Stepwise editing of a nanobody against a bacterial nucleotidyltransferase

The target was a bacterial nucleotidyltransferase, or possibly a single domain of one. Its binding site combined acidic helical segments, a β-strand bearing nonpolar side chains, and the neighbouring loops.

Target sequence: MDFERLQAVLRALEAHGVRYAIVGAVALNVHGLARFTEDLDIFVEPEQGNIARLRAALASVFDDPEIEDITAADLLGPYPAIQYVPPEGAFHLDIVTRLGEAFAFEDLQTERVPFGDITITVVTPRMLYDMKKNTVRLKDRADAELLRLRFGFEEE

Starting nanobody (VHH) sequence: QVQLVETGGGLVQPGGSLRLSCTASGFTFSSYTMHWVRQAPGKGLEWLSGIGPRGRLAFYADSVKGRFTISRDNAKNTLYLQMNSLQPDDTAVYFCAKPKGTGIRDPLDYWGQGTQVTVSS

In silico complex, binder last:
Amino acid sequence: MDFERLQAVLRALEAHGVRYAIVGAVALNVHGLARFTEDLDIFVEPEQGNIARLRAALASVFDDPEIEDITAADLLGPYPAIQYVPPEGAFHLDIVTRLGEAFAFEDLQTERVPFGDITITVVTPRMLYDMKKNTVRLKDRADAELLRLRFGFEEE
Amino acid sequence: QVQLVETGGGLVQPGGSLRLSCTASGFTFSSYTMHWVRQAPGKGLEWLSGIGPRGRLAFYADSVKGRFTISRDNAKNTLYLQMNSLQPDDTAVYFCAKPKGTGIRDPLDYWGQGTQVTVSS
């Protein structure tokens, strides 16, 4: 993971007031479960003003006209998961607005955590557990079990 | 005339991987968003993924996010789908598809003959 690019994106999301929460492997790392990843996974509110702020944040970091093709209409409709691969990429940004029919942005449990000189929004360990426990991927179910044991959750 | 030719299907065990290819001709490939769709036995078409003309934005259905990766090589007029963690429910004929126009959200109206993917022990 290009840590300087990761930090630049997170700083831009905060500076532009984007409503987001970090999910996936970066969220696991923040909660003490080390994972290798080249992806930053963010869950965003698919409201038009929020997605406009997301585009502005990304445009402040990357010089790429395809950023303008990220739209709320797509994220609300047929394309709830978008991957952006910047022009000089050792870095992938995954943007989601739902996980199946089970989770929308308003359902997320989040917390604010220190990250260098900024504070970022990350889903809670409980929310990560809930997202991962019933997936088809054995890796996700293994992550869910580690979260359950580390944080003392009851199985559901 | 527009032609889309899918290859790379086959029989694979659950948890396995396949890489599909789609060779395009008869249009300016690099001007169009390209898509993968599939049709399982006895079911309608299911959209899976799309990729922008320059390959910077990729779009995924919930059912395949994290398992499938779309990519393109504009120099070879070829679209790809890397499929990992395959499950029996992924058994289908897979088609690449072209939208009618160059708009990202234009309706799909051309697709190839398809390639069969069968996931079974």

Residues were numbered sequentially along each chain, not by an antibody scheme. In the starting complex, the binder's CDR2 lay against target residues D64 to I70 and Y79 to P87, while CDR3 reached target D69, T71 and D74. Several framework residues also touched the target. Every structure and outcome came from computational prediction, and none from an experiment. Each step was made on the best design so far, the current lead, and compared with it. All edited residues belonged to the binder.

Step 1. F59V shortened a CDR2 side chain that rested against target Y79 and I82. Predicted binding was essentially unchanged, and the starting design remained the current lead. Valine reached both of the same residues, although hydrogen bonds from the backbone of binder Y60 and G66 to target A81 and R137, respectively, were lost. The aromatic ring appeared dispensable here, provided a nonpolar side chain took its place.

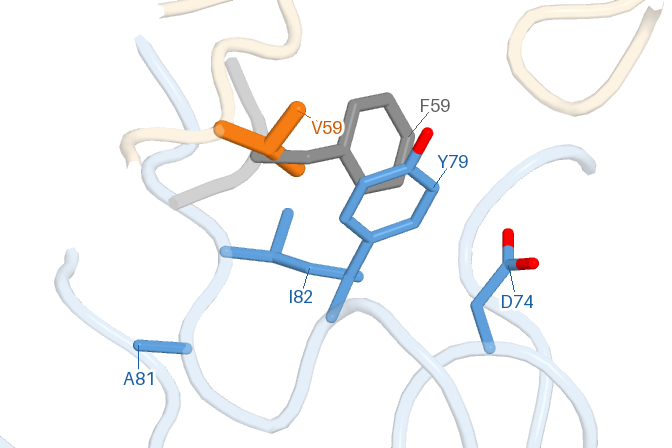
F59V beside target Y79 and I82, with the old side chain in gray, the new one in orange and target residues in blue. In every panel, a dashed line is a polar contact in that particular model; the discussion ignores those that don't recur across predictions.

Step 2. R56L/L57N changed two adjacent CDR2 residues. R56 had lain against target E66, Y84 and P87, with a main-chain hydrogen bond to V85, and L57 had contacted target D69, I70 and Y84. The modelled interaction became much weaker, and the edits were discarded. The variant could not be placed reliably on the target. Losing a positive charge near an acidic surface, or making position 57 polar, could each have contributed.

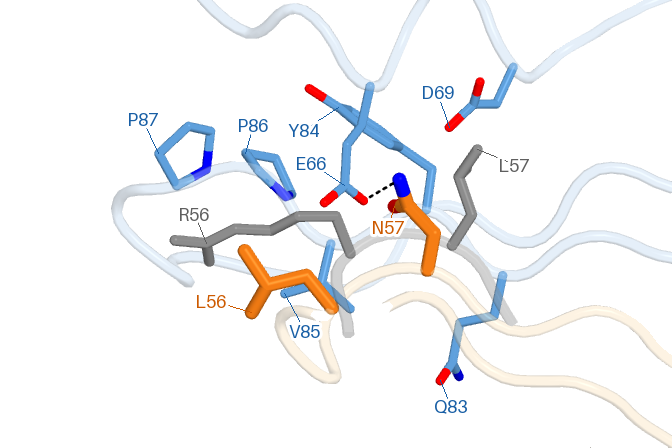
R56L/L57N near target E66, D69, Y84 and P87.

Step 3. R56H/L57Y put rings at the same two positions, whose original side chains both touched target Y84. This variant was predicted to bind far worse and was not kept. Its placement was too uncertain for contacts to be read. Histidine is shorter than arginine and mostly neutral, and tyrosine is bulkier than leucine, so either may have fitted poorly.

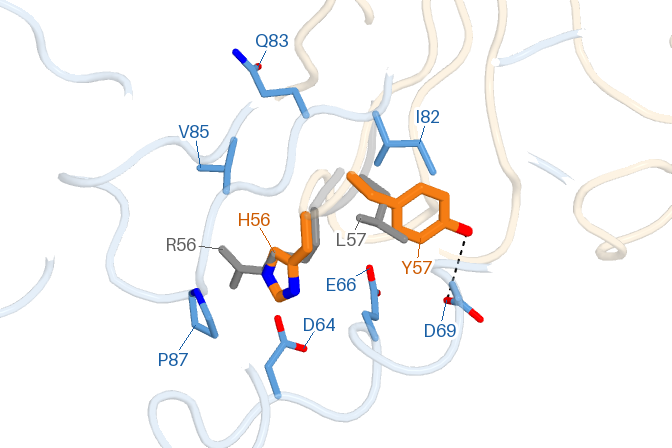
R56H/L57Y with target D64, E66, D69 and V85.

Step 4. L57R/A58W/R105K spanned two loops. Besides the leucine next to target I70, it replaced A58, whose backbone paired with that of target Q83, and R105, which formed a hydrogen bond with target T71 and a salt bridge with D74. Predicted binding weakened, leaving the current lead in place. No dependable arrangement emerged. A charge at position 57 and the bulk of tryptophan were both plausible causes, but the three edits could not be separated.

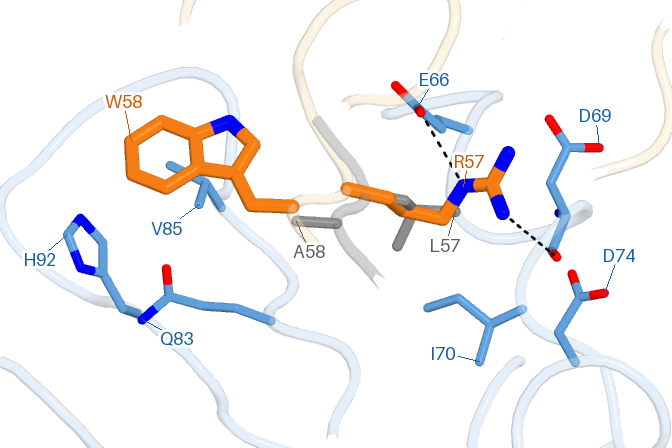
L57R and A58W among target D69, I70, Q83 and V85.

Step 5. R56L/L57Y/F59Y replaced both residues adjoining target Y84 and added a hydroxyl to the ring that met target Y79 and I82. The result was a much weaker modelled interaction, and the variant was dropped. There was no trustworthy complex to inspect. As in steps 2 and 3, R56 and L57 had been removed together, suggesting that at least one of them mattered.

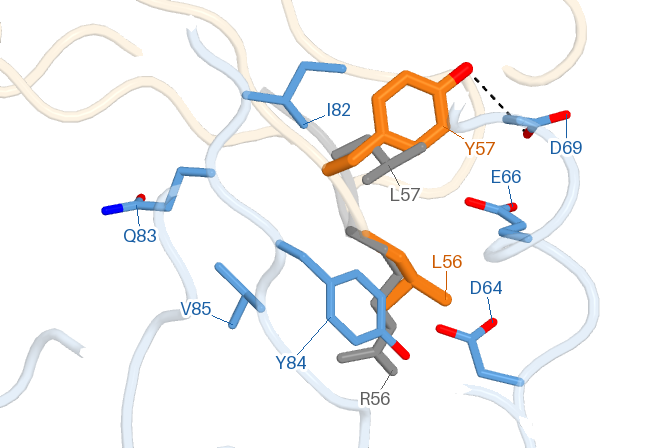
R56L and L57Y alongside target E66, D69, I82 and Y84.

Step 6. L57Y alone exchanged the leucine that sat among target D69, I70 and Y84. The nanobody was predicted to bind worse, so leucine stayed. Although the new contacts were uncertain, this single edit showed that tyrosine carried a cost of its own, perhaps because its long, rigid ring did not suit the space. The larger losses in steps 3 and 5 implied a further cost from the accompanying edits.

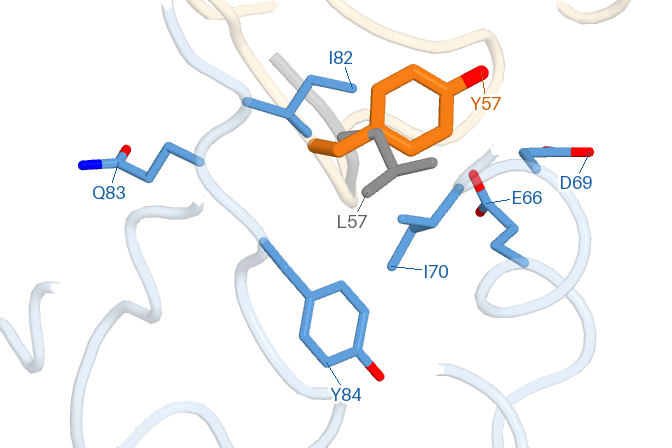
L57Y beside target D69, I70 and Y84.

Step 7. R54Q/R56W/F59L removed two arginines and the ring next to target Y79. R54 had formed a salt bridge with target D64 and touched P65 and E66, sharing the last contact with binder R56. Predicted binding fell sharply, and none of the edits was retained. The binder's position was unresolved. Since position 59 had already tolerated an aliphatic residue, the loss of positive charge facing target D64 and E66 seemed the likelier cause.

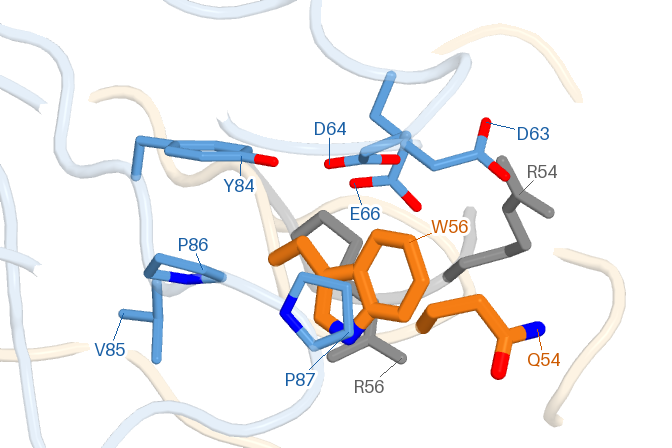
R54Q and R56W near target D64, E66, Y84 and P87.

Step 8. R56W/L57G/F59Y altered the three side chains that together covered target Y79, I82 and Y84. The modelled interaction was far weaker than that of the current lead, which stood. No reliable contacts could be assigned. Glycine removes leucine's nonpolar surface and loosens the backbone, while tryptophan lacks arginine's charge, so several effects may have combined.

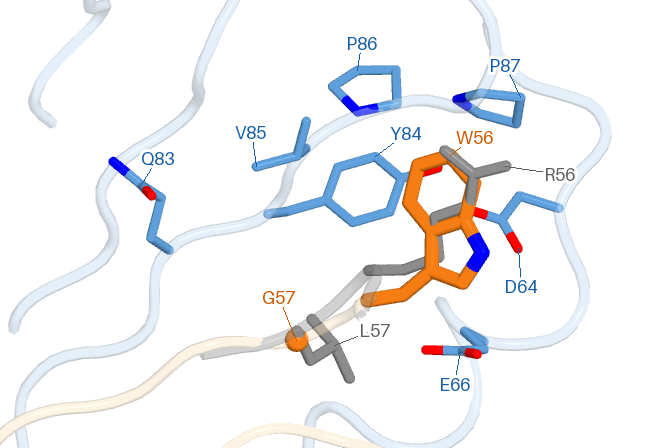
R56W and L57G, with the variant laid onto the earlier design's pose, near target E66, Y84 and V85.

Step 9. R56K/A58S/F59L made milder substitutions at residues that contacted target E66, Q83 and Y79, respectively. The variant was predicted to bind worse and was set aside. Its orientation on the target remained in doubt. Lysine kept the positive charge, which may explain why the loss was smaller than in the earlier variants lacking R56, although their other edits differed.

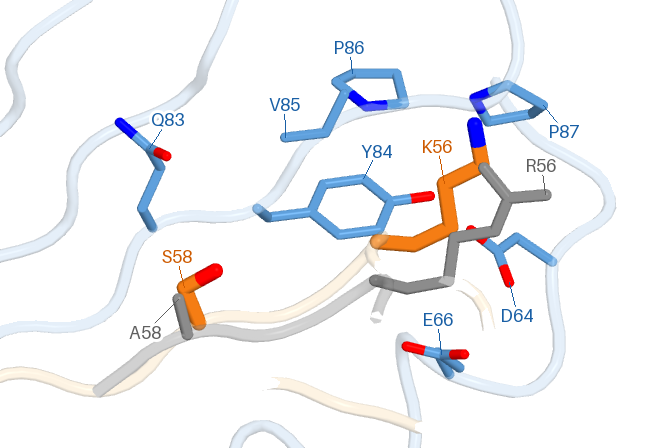
R56K and A58S with target D64, E66, Q83 and V85.

Step 10. F59I/R105N replaced the ring against target Y79 and I82 and the CDR3 arginine paired with target D74. The modelled interaction stayed about level, and the edits were not adopted. I59 kept both nonpolar contacts, and N105 made a hydrogen bond to target D74 in place of the salt bridge. The bond to target T71 disappeared, as did the two framework bonds lost in step 1. A neutral polar partner for D74 seemed adequate in this combination.

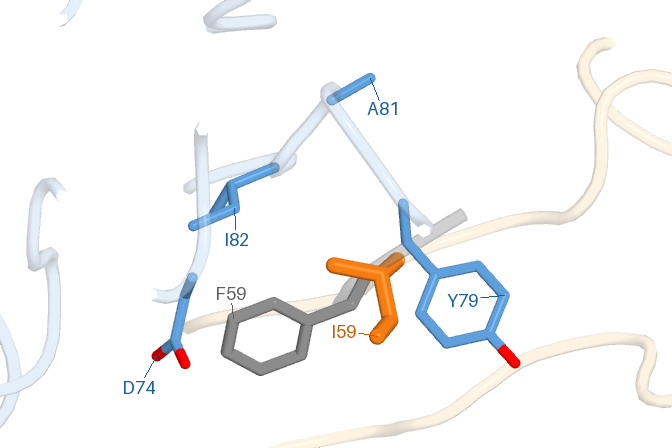
F59I beside target Y79, A81 and I82.

Step 11. G55Y/R56H/L57H changed a glycine that only grazed target E66, together with the two residues against target Y84. Much worse binding was predicted, and the starting design again remained the current lead. The complex was too poorly defined to show why. Beyond the removal of R56 and L57, tyrosine may have strained a turn that relied on glycine's flexibility.

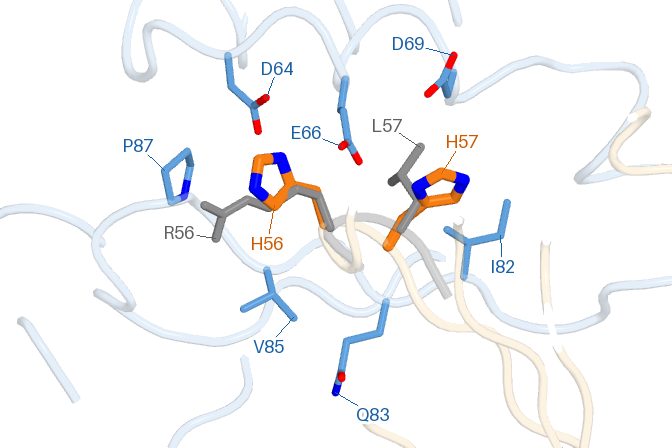
R56H and L57H near target D64, E66, D69 and P87.

Step 12. G52A/P99S/L108M changed one CDR2 and two CDR3 residues, none of which had consistently touched the target. The modelled interaction became stronger, and this variant became the current lead. A52 now rested against target E66, whereas S99 and M108 made no lasting contact. Binder K65 gained a salt bridge with target D94, while hydrogen bonds to target T71, A81 and R137 were lost. The added methyl group offered the most direct explanation, but indirect effects of the CDR3 edits could not be excluded.

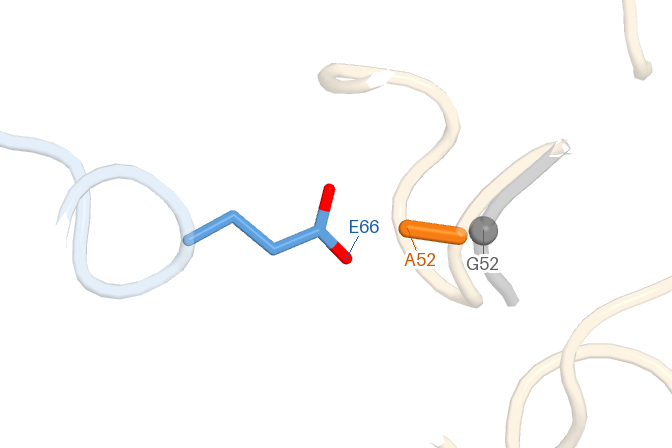
G52A next to target E66.

Step 13. L57K/I104V replaced the leucine beside target I70 and Y84 and trimmed a CDR3 isoleucine that, in the current lead, touched target D74 and Y79. Predicted binding dropped steeply, and both edits were rejected. The variant had no well-defined position on the target. Despite the acidic residues nearby, lysine may have been a poor substitute for leucine's nonpolar packing, though the shorter V104 could also have contributed.

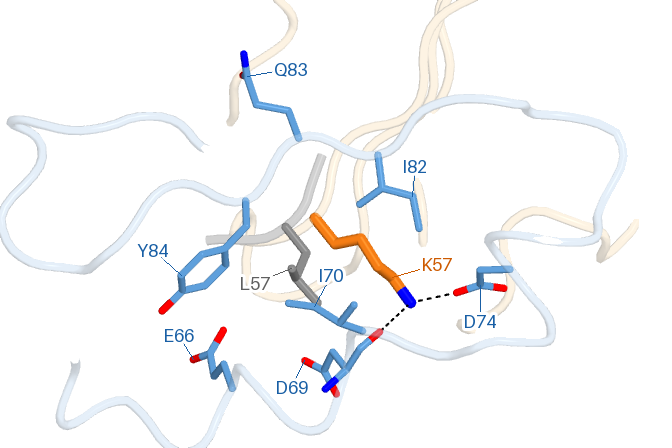
L57K among target E66, D69, I70 and Y84.

Step 14. A58Q/T102S lengthened the residue whose backbone bonded to target Q83 and changed a CDR3 threonine with no persistent target contact. The variant was predicted to bind better, and both edits were carried forward. Q58 preserved the main-chain bond and also reached target V85, while S102 gained no contact. Added packing across the target strand was the likely benefit, although neither edit was tested alone.

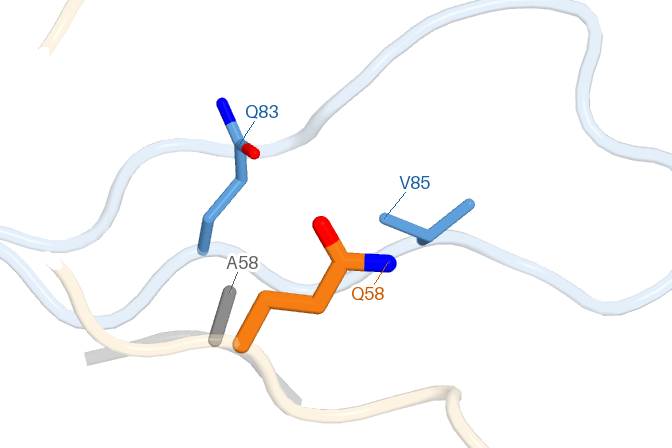
A58Q beside target Q83 and V85.

Step 15. A52G/I104L removed the methyl group against target E66 and shifted the branch point of the side chain touching target D74 and Y79. The modelled interaction weakened, so A52 and I104 were kept. G52 scarcely reached E66, and L104 retained D74 but lost Y79. Binder F59 also lost contact with target I82, while binder R105 gained packing against D74. Looser packing at either edited position could have accounted for the decline.

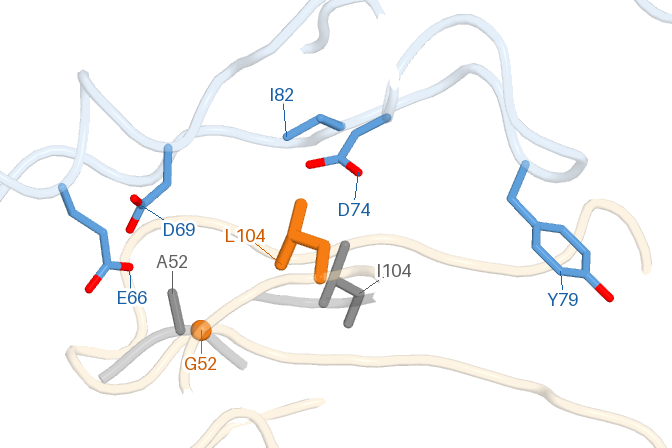
A52G/I104L with target E66, D74, Y79 and I82.

Step 16. R56I alone replaced an arginine that by then lay against target D64, E66, Y84 and P87. The nanobody was predicted to bind far worse, and arginine was retained. Isoleucine kept the backbone hydrogen bonds to target E66 and V85 and most of the packing, except that against E66. New contacts elsewhere, with target A73, Y79 and A81, did not compensate. This suggested that arginine's reach and positive charge beside D64 and E66 were what mattered.

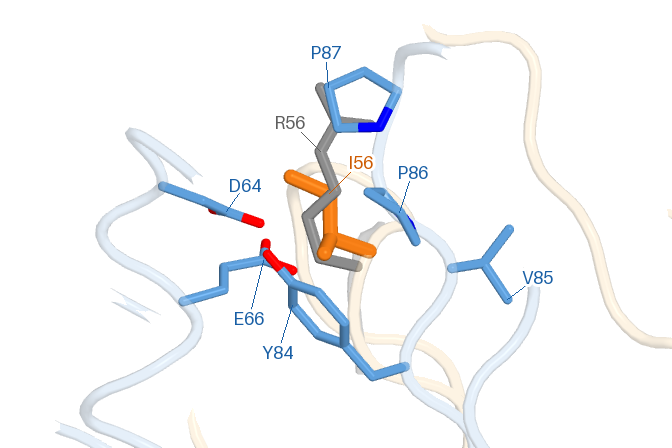
R56I near target D64, E66, Y84 and P87.

Step 17. Q58L/R105H replaced the glutamine lying against target V85 and the arginine in a salt bridge with target D74. Predicted binding was worse, and the current lead was unchanged. L58 kept the main-chain bond and touched both Q83 and V85 of the target. H105 formed a hydrogen bond with target D74 and contacted P78 and Y79. The added contacts did not explain the decline; the lost salt bridge was a candidate, although step 10 had tolerated its absence.

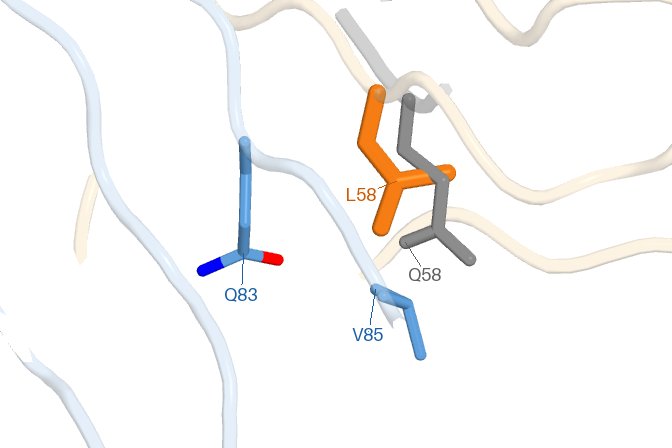
Q58L beside target Q83 and V85.

Step 18. Q58L alone replaced the same glutamine, which bonded to the backbone of target Q83 and touched V85. The modelled interaction grew stronger, and the variant became the current lead. L58 again held the backbone bond and lay against both target residues, suggesting that a nonpolar side chain suited this face of the strand. The comparison also traced the loss in step 17 to R105H. Because asparagine had been tolerated there in an earlier background, histidine's shape may have mattered as well as its lack of charge.

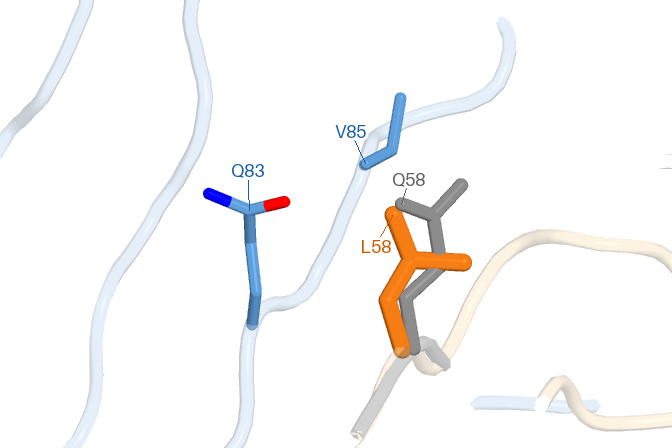
Q58L with target Q83 and V85.

The design from step 18 was the best overall. It carried G52A/A58L/P99S/T102S/L108M and was predicted to bind far better than the starting nanobody, with a confidently modelled interface.

Final nanobody sequence: QVQLVETGGGLVQPGGSLRLSCTASGFTFSSYTMHWVRQAPGKGLEWLSGIAPRGRLLFYADSVKGRFTISRDNAKNTLYLQMNSLQPDDTAVYFCAKSKGSGIRDPMDYWGQGTQVTVSS

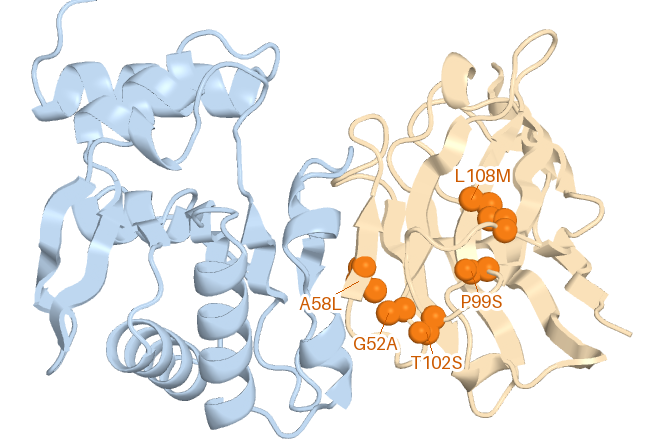
The whole final complex, with the target in pale blue, the binder in pale orange and side chains that differ from the start as orange spheres.

The predictions favored a binder whose CDR2 carried the interface, pairing its backbone with target Q83 and V85 and closing around target E66. They favored arginine at binder position 56, where it finally formed a salt bridge with target D64, and leucine at 57, against target I70 and Y84. Every variant that replaced either was predicted to bind worse, although only R56I and L57Y were tested alone. Leucine was preferred at 58, and alanine probably helped at 52. Position 59 accepted phenylalanine, valine or isoleucine against target Y79 and I82.

Around this core, the predictions supported keeping binder R54, G55 and I104, with the caveat that each was changed only alongside other edits. The contributions of S99, S102 and M108 remained unresolved. The changes to avoid, by these predictions, were removing the long, positively charged side chain at 56, placing aromatic, polar, charged or very small residues at 57, and introducing histidine at 105.